Designing a nanobody against scallop GADD45 alpha

The target is growth arrest and DNA damage-inducible protein GADD45 alpha from a scallop (Pectinidae). The site is a helical surface mixing hydrophobic and polar side chains.

Target sequence: MTLPDNVECAPEQSTRRPTDIGIALREVLVKSLASNRLTSGVFSCVTLLNTQPEDVSVCVLPDVGPQMDVSINIQHKLLEAYCWENDIPVLRVDSGDKLSAILKSTATNNNASELSDTSCVLVQNPVSSSKEDVLVNKFYNDVMASDIYPRPIIQLPV

Starting nanobody: QVQLVESGGGLVQTGDSLRLSCAASGRTSDILVMGWFRQAPGKERELVAAIFVRSGGTYYADFAKGRFTISRDNAKNMLYLRMSSLKPEDTAVYYCAAVTEDDDGGHPDLFDYWGQGTQVTVSS

Predicted complex (target, then binder):
Amino acid sequence: MTLPDNVECAPEQSTRRPTDIGIALREVLVKSLASNRLTSGVFSCVTLLNTQPEDVSVCVLPDVGPQMDVSINIQHKLLEAYCWENDIPVLRVDSGDKLSAILKSTATNNNASELSDTSCVLVQNPVSSSKEDVLVNKFYNDVMASDIYPRPIIQLPV
Amino acid sequence: QVQLVESGGGLVQTGDSLRLSCAASGRTSDILVMGWFRQAPGKERELVAAIFVRSGGTYYADFAKGRFTISRDNAKNMLYLRMSSLKPEDTAVYYCAAVTEDDDGGHPDLFDYWGQGTQVTVSS
Repeated sequence: MTLPDNVECAPEQSTRRPTDIGIALREVLVKSLASNRLTSGVFSCVTLLNTQPEDVSVCVLPDVGPQMDVSINIQHKLLEAYCWENDIPVLRVDSGDKLSAILKSTATNNNASELSDTSCVLVQNPVSSSKEDVLVNKFYNDVMASDIYPRPIIQLPV
Repeated sequence: QVQLVESGGGLVQTGDSLRLSCAASGRTSDILVMGWFRQAPGKERELVAAIFVRSGGTYYADFAKGRFTISRDNAKNMLYLRMSSLKPEDTAVYYCAAVTEDDDGGHPDLFDYWGQGTQVTVSS
């Protein structure tokens, strides 16, 4: 009757599971697009970073496929270095197609041409942080504190 | 439209330093990023360094860190690359390139404007 060291059942069964970071990131992306705080596409992202880098809270870069465009690799390296110098978190996600699908599925009457280039995405600072914003920031801070390499790639939900 | 003209290349020896210059003219207010690329015979063109024009933020390729310095003189619309501790593997044609606000474009080639290149040859 005494102590179950399997009290790990009790304390570990707090009915909370860690929120899937991919789900949290999707919600950040959807909310940012709906509130006009999302910038996609290489020209628009370079412009925002060049003029108002302090307004950017996170950069999202998808893995490109095995036949990756050399130009996109150069673009990603440039964006990452600039974000690093400005203390802007960079998060890599597992699929450009998933990223594109998430953004295009947002129920807004936006133009598809603004979302035609999702090879790089910037999210600007929210007016007030949501739970998902906090989770994404915590994830990034934990990764940076861990010294684990290579840095993890976030699995986006379908 | 933007025109870019490089200068300062030449033949140097291992360990030498060299400064490349790039004069920009035309609609230079449209430039967002300037950079240096290089291409050795039989190899792909590769980014060496870049600078964000308004913020001054910089990028360096791994092989350039600690040896090369990119800088810009805004008043003169000049881009520079100071190269030190040169090695034979730095032998290449060096190109100045620019990213502009020009948005006529279907395909997103980030660097739209290029100079003709200047040869750097580093002998052992």

All structures are modelled, and each reported effect comes from a prediction rather than an experiment. Numbering is sequential along each chain, not an antibody scheme. Mutated residues are always the binder's, and their contact partners the target's. Each design is built on, and compared with, the baseline, meaning the best so far.

The first design carries Phe52Glu, Pro108Tyr and Asp109Ser. In CDR2, Phe52 rests against target Asn50, Leu78 and Tyr82. In CDR3, Pro108's backbone hydrogen-bonds to Gln75, and Asp109 grazes Phe43 and Ser71. Predicted association is disfavored relative to the baseline, and no reliable pose emerges. Burying a charge beside Leu78 could be costly.

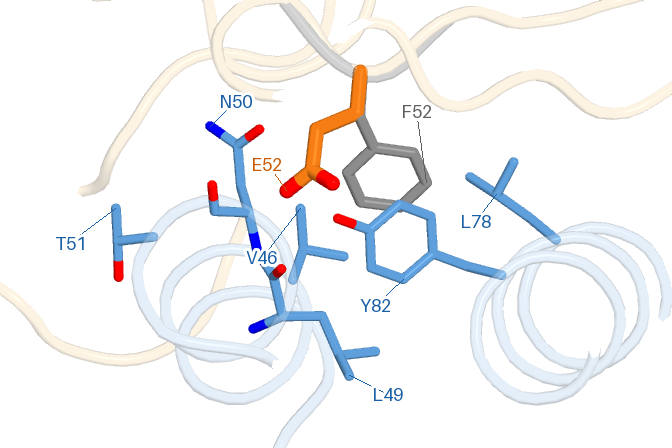
Phe52Glu overlaid on the earlier pose near Asn50, Leu78 and Tyr82, with the old side chain gray, the new one orange and target residues blue. Here and below, any dashes link polar atoms that lie close in one sampled model; some don't hold up in repeat predictions, and the text doesn't count them.

Phe52Trp with Glu101Tyr enlarges that same aromatic and replaces a CDR3 residue with no consistent contact. The prediction is a setback. The binder's placement is uncertain, so contacts cannot say which mutation matters.

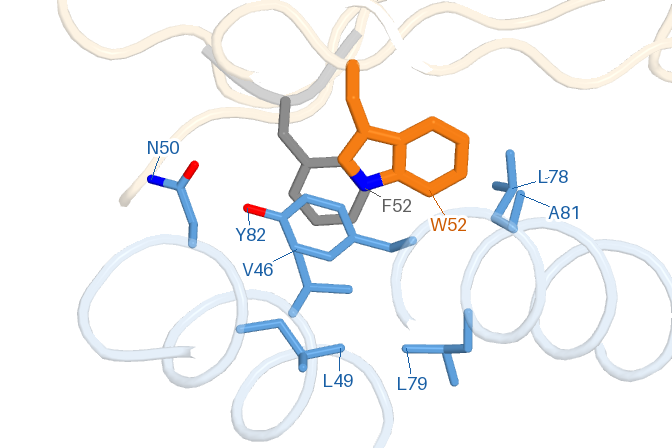
Phe52Trp with target Val46, Leu78 and Tyr82.

Phe52Ile comes with Arg54Ser, where Arg54 touches target Asn50 and hydrogen-bonds to it through its own backbone. The modelled hold is weaker, with no dependable pose. Isoleucine may cover the site less well than a flat ring.

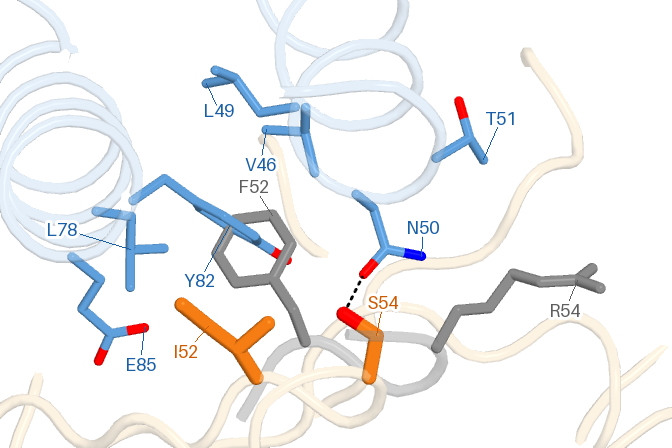
Phe52Ile and Arg54Ser near target Asn50, Leu78 and Tyr82.

Next are Gly57Thr, Gly105Pro and Pro108Arg. Gly57 skims target Tyr82 and Glu85, Gly105 has no lasting contact, and Pro108 bonds to Gln75. These seem to help predicted binding, and all enter the baseline. Thr57 now lies against Tyr82 and Glu85, Arg108 keeps the backbone bond, and Pro105 stays clear. Binder Leu32 picks up target Asn50 as Phe52 loses it. Added packing and a stiffer CDR3 could both contribute.

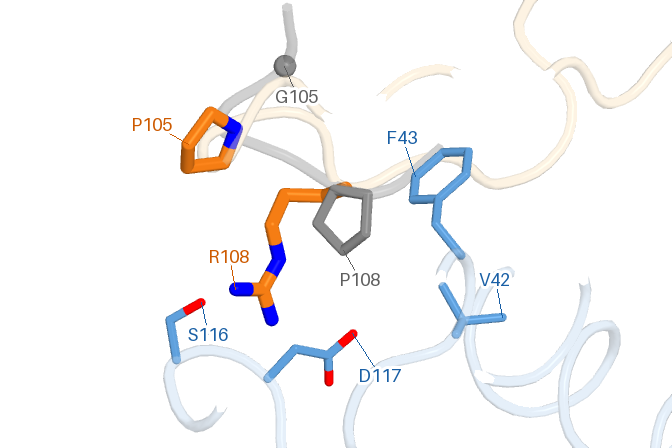
Pro108Arg and Gly105Pro with target Val42 and Phe43.

Phe52Tyr, Arg54Pro and Ser55Gln alter CDR2, where Phe52 and Ser55 touch target Tyr82 and Arg54 touches Asn50. The set is predicted to be very unfavorable for binding. The pose is unresolved, though proline might distort the loop.

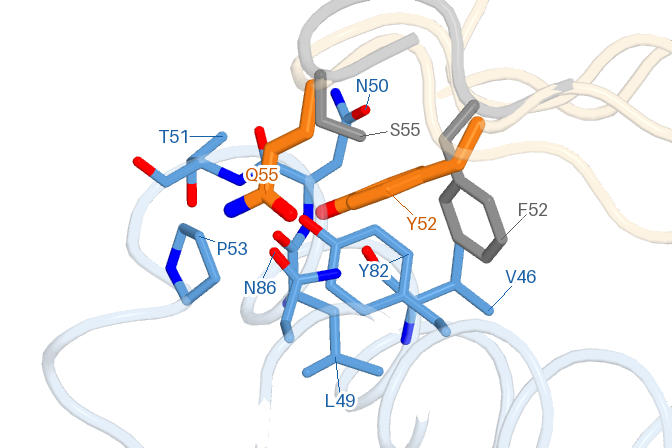
Phe52Tyr and Ser55Gln overlaid on the earlier pose near target Asn50 and Tyr82.

Another design combines Leu32Trp, Thr58Asn and Tyr59Leu. Leu32, in CDR1, contacts target Val46 and Asn50, Thr58 brushes Ala81 and Glu85, and Tyr59 lies across Lys77, Leu78 and Ala81. Computed affinity declines sharply, leaving no trustworthy pose. Crowding at 32 or losing the ring at 59 could be responsible.

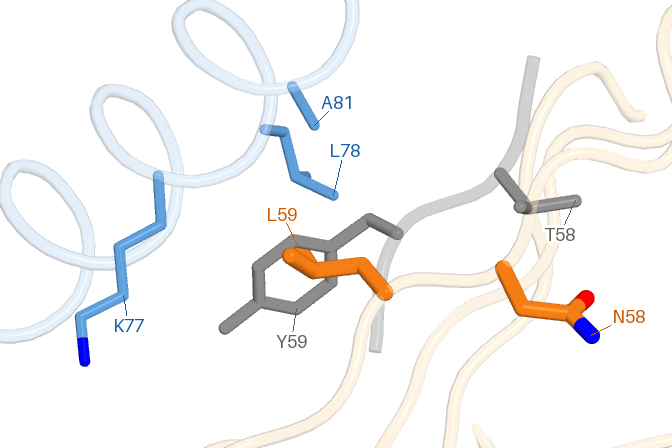
Tyr59Leu and Thr58Asn with target Lys77, Leu78 and Ala81.

Leu32Tyr, Phe52Tyr and Phe111Leu change residues touching, respectively, target Val46 and Asn50, Tyr82, and Leu78. Predicted association is strongly disfavored, and the binder finds no settled position. Altering these hydrophobic contacts together may spoil the fit.

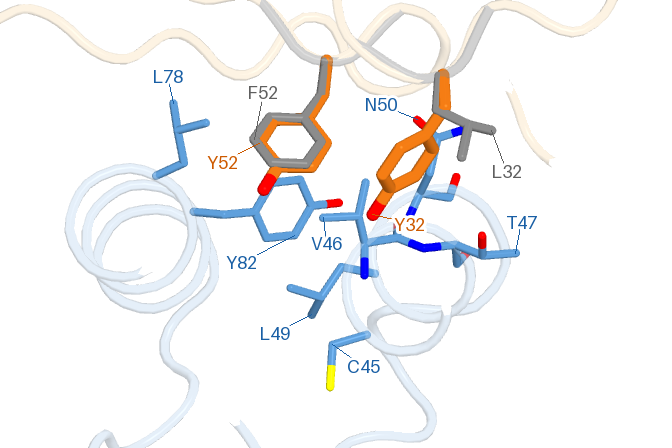
Phe52Tyr and Leu32Tyr overlaid on the earlier pose near target Val46, Asn50 and Tyr82.

With Ala50Val, Tyr59Asn and Asp102Gln, binder Ala50 starts out grazing target Leu78, Tyr59 covering Lys77, Leu78 and Ala81, and Asp102 grazing Phe43. This is a large predicted setback, without a credible pose. Asparagine probably cannot replace tyrosine's broad face, and valine may crowd Leu78.

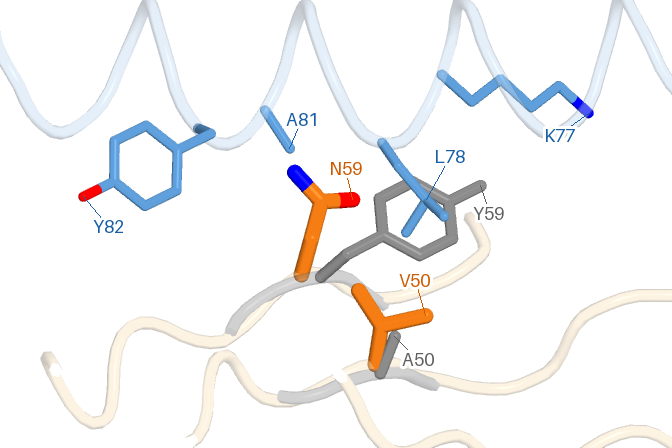
Tyr59Asn and Ala50Val overlaid on the earlier pose near target Lys77, Leu78 and Ala81.

Phe52Trp and Arg54Ser are now paired, replacing residues that touch target Tyr82 and Asn50 respectively. The modelled hold is stronger, and both join the baseline. Trp52 reaches Val46, Leu49, Asn50, Leu78, Leu79 and Tyr82 and hydrogen-bonds to the Leu78 backbone. Ser54 hydrogen-bonds to Asn50, while binder Ser55 eases off Tyr82. The indole plausibly fills a hydrophobic hollow while donating a bond that phenylalanine cannot. Both mutations appeared in earlier setbacks, so their companions or the baseline apparently matter.

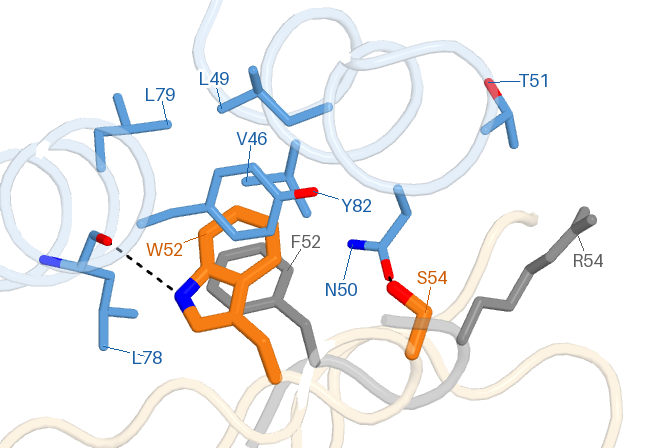
Phe52Trp and Arg54Ser with target Val46, Asn50, Leu78 and Tyr82.

Ser55His and Val99Thr replace light contacts with target Tyr82 and Val46 respectively. They seem to hurt predicted binding badly. His55 hydrogen-bonds to Tyr82 and the Asn50 backbone and touches Pro53, while binder Thr99 skims Phe43 and Asp102 settles against it. However, Trp52 loses its bond to Leu78, which may outweigh those gains.

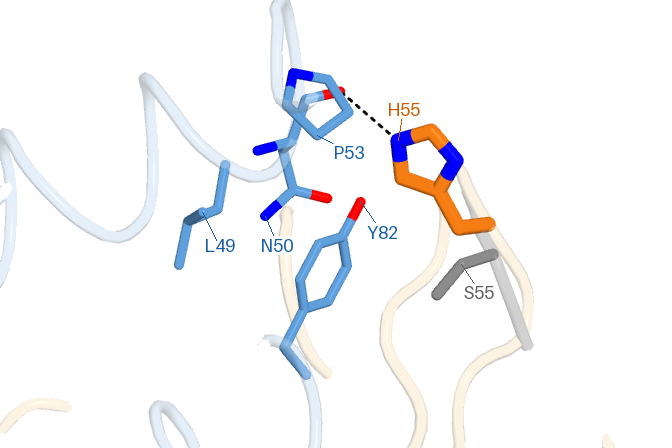
Ser55His with target Asn50, Pro53 and Tyr82.

Leu32His and Asp103Met change the leucine against target Val46 and Asn50 and the aspartate against Phe43. The pair is computed to be highly unfavorable, and the pose is uncertain. A polar ring may suit Val46 poorly.

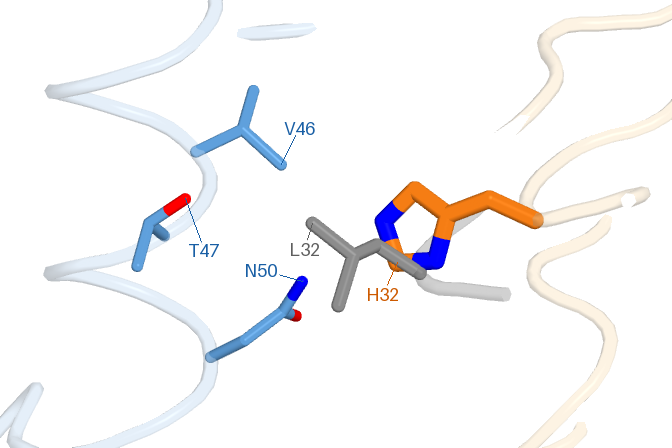
Leu32His with target Val46, Thr47 and Asn50.

In CDR3, Thr100Tyr, Asp102Tyr and Asp103Lys replace, in order, a residue brushing target Phe43, one without regular contact, and one resting on Phe43. Predicted affinity holds about steady, so the baseline stays. Neither tyrosine engages consistently, Lys103 still meets Phe43, and Trp52 loses its packing against Leu78. Charge at 103 may matter little.

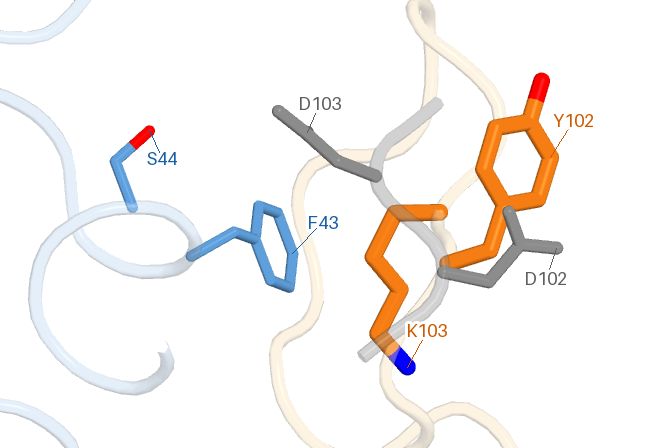
Asp103Lys and Asp102Tyr with target Phe43 and Ser44.

Then come Leu32Tyr, Thr57Tyr and Asp103Ile. Leu32 touches target Val46 and Asn50, Thr57 touches Ala81, Tyr82 and Glu85, and Asp103 touches Phe43. Modelled association falls far below the baseline, with no reliable placement. Either new ring could be too bulky.

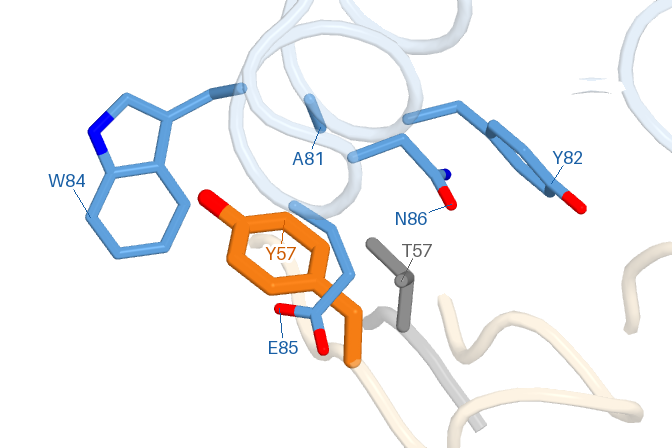
Thr57Tyr with target Ala81, Tyr82 and Glu85.

Asp102Gln and Asp109Thr remove two charges, the first without stable contact and the second skimming target Ser71. The prediction is a major setback. Gln102 now rests on Phe43 and Thr109 grazes it, but Trp52 again loses its bond to Leu78. A shift in the binder's seating might link these changes.

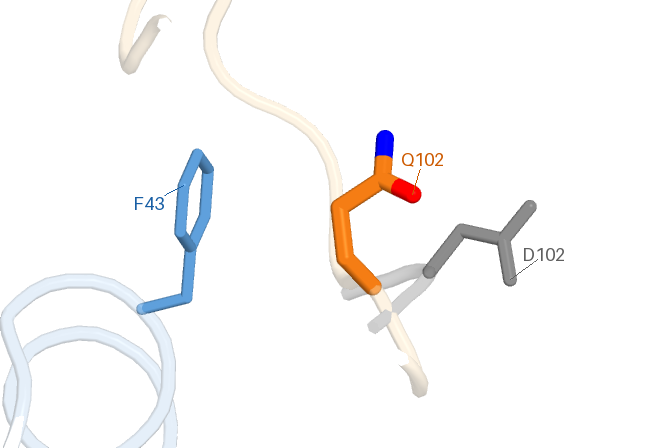
Asp102Gln with target Phe43.

Ala50Val, Tyr59Gln and Asp102Glu follow. Binder Ala50 brushes target Leu78, Tyr59 lies on Lys77 and Leu78, and Asp102 has no persistent partner. The predicted hold is much weaker, and no clear pose forms. The lost ring and the added valine are again both suspects.

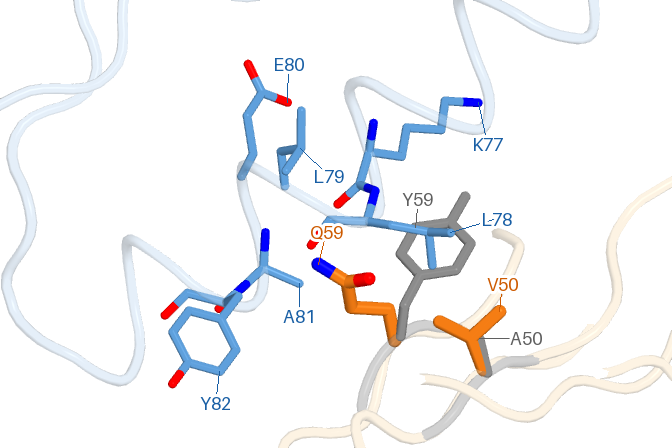
Tyr59Gln and Ala50Val overlaid on the earlier pose near target Lys77, Leu78 and Ala81.

Ser54Lys, Thr100Val and Asp112Ser replace a serine hydrogen-bonded to target Asn50, a threonine grazing Phe43, and an aspartate without steady contact. They seem to help modelled binding and are kept. Lys54 bonds to the Asn50 backbone, Val100 still only grazes Phe43, and Ser112 stays clear. These small contact changes do not explain the gain.

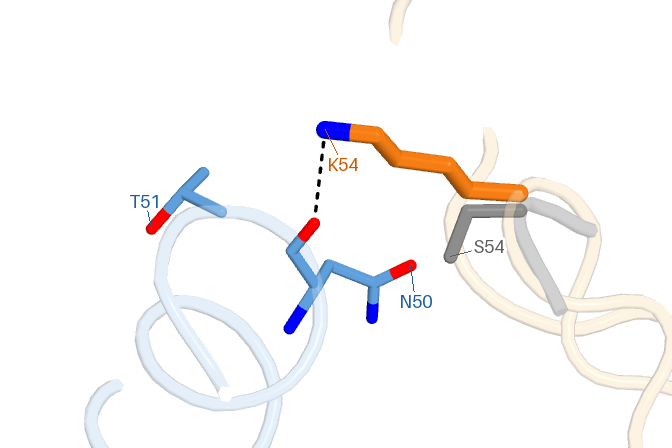
Ser54Lys with target Asn50 and Thr51.

That design is the best overall, with a confidently modelled interface and far better predicted binding than the start. Relative to the start, it carries Phe52Trp, Arg54Lys, Gly57Thr, Thr100Val, Gly105Pro, Pro108Arg and Asp112Ser.

Final sequence: QVQLVESGGGLVQTGDSLRLSCAASGRTSDILVMGWFRQAPGKERELVAAIWVKSGTTYYADFAKGRFTISRDNAKNMLYLRMSSLKPEDTAVYYCAAVVEDDDPGHRDLFSYWGQGTQVTVSS

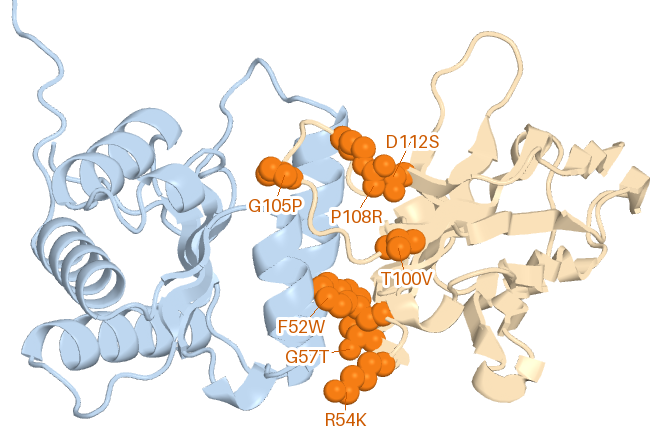
The final complex, with the target pale blue, the binder pale orange and side chains that differ from the start as orange spheres.

No mutation is tested alone, so individual roles remain inferences. The predictions favor a hydrophobic interface centered on binder Trp52, set among target Val46, Leu49, Leu78, Leu79 and Tyr82 and hydrogen-bonded to the Leu78 backbone. Around it, they favor binder Leu32 against Val46, Tyr59 along Lys77 and Ala81, a compact Thr57 against Tyr82 and Glu85, and a hydrogen-bonding residue at 54 facing Asn50. Binder Leu47, Leu110 and Phe111 add nonpolar cover for target Ile74, the Val42 and Phe43 patch, and Leu78, respectively.

The predictions argue against rings at binder position 32, giving up Tyr59, and putting Glu, Ile or Tyr at 52. They also disfavor gaining peripheral contacts at the cost of Trp52's hydrogen bond, since both designs making that trade fare far worse.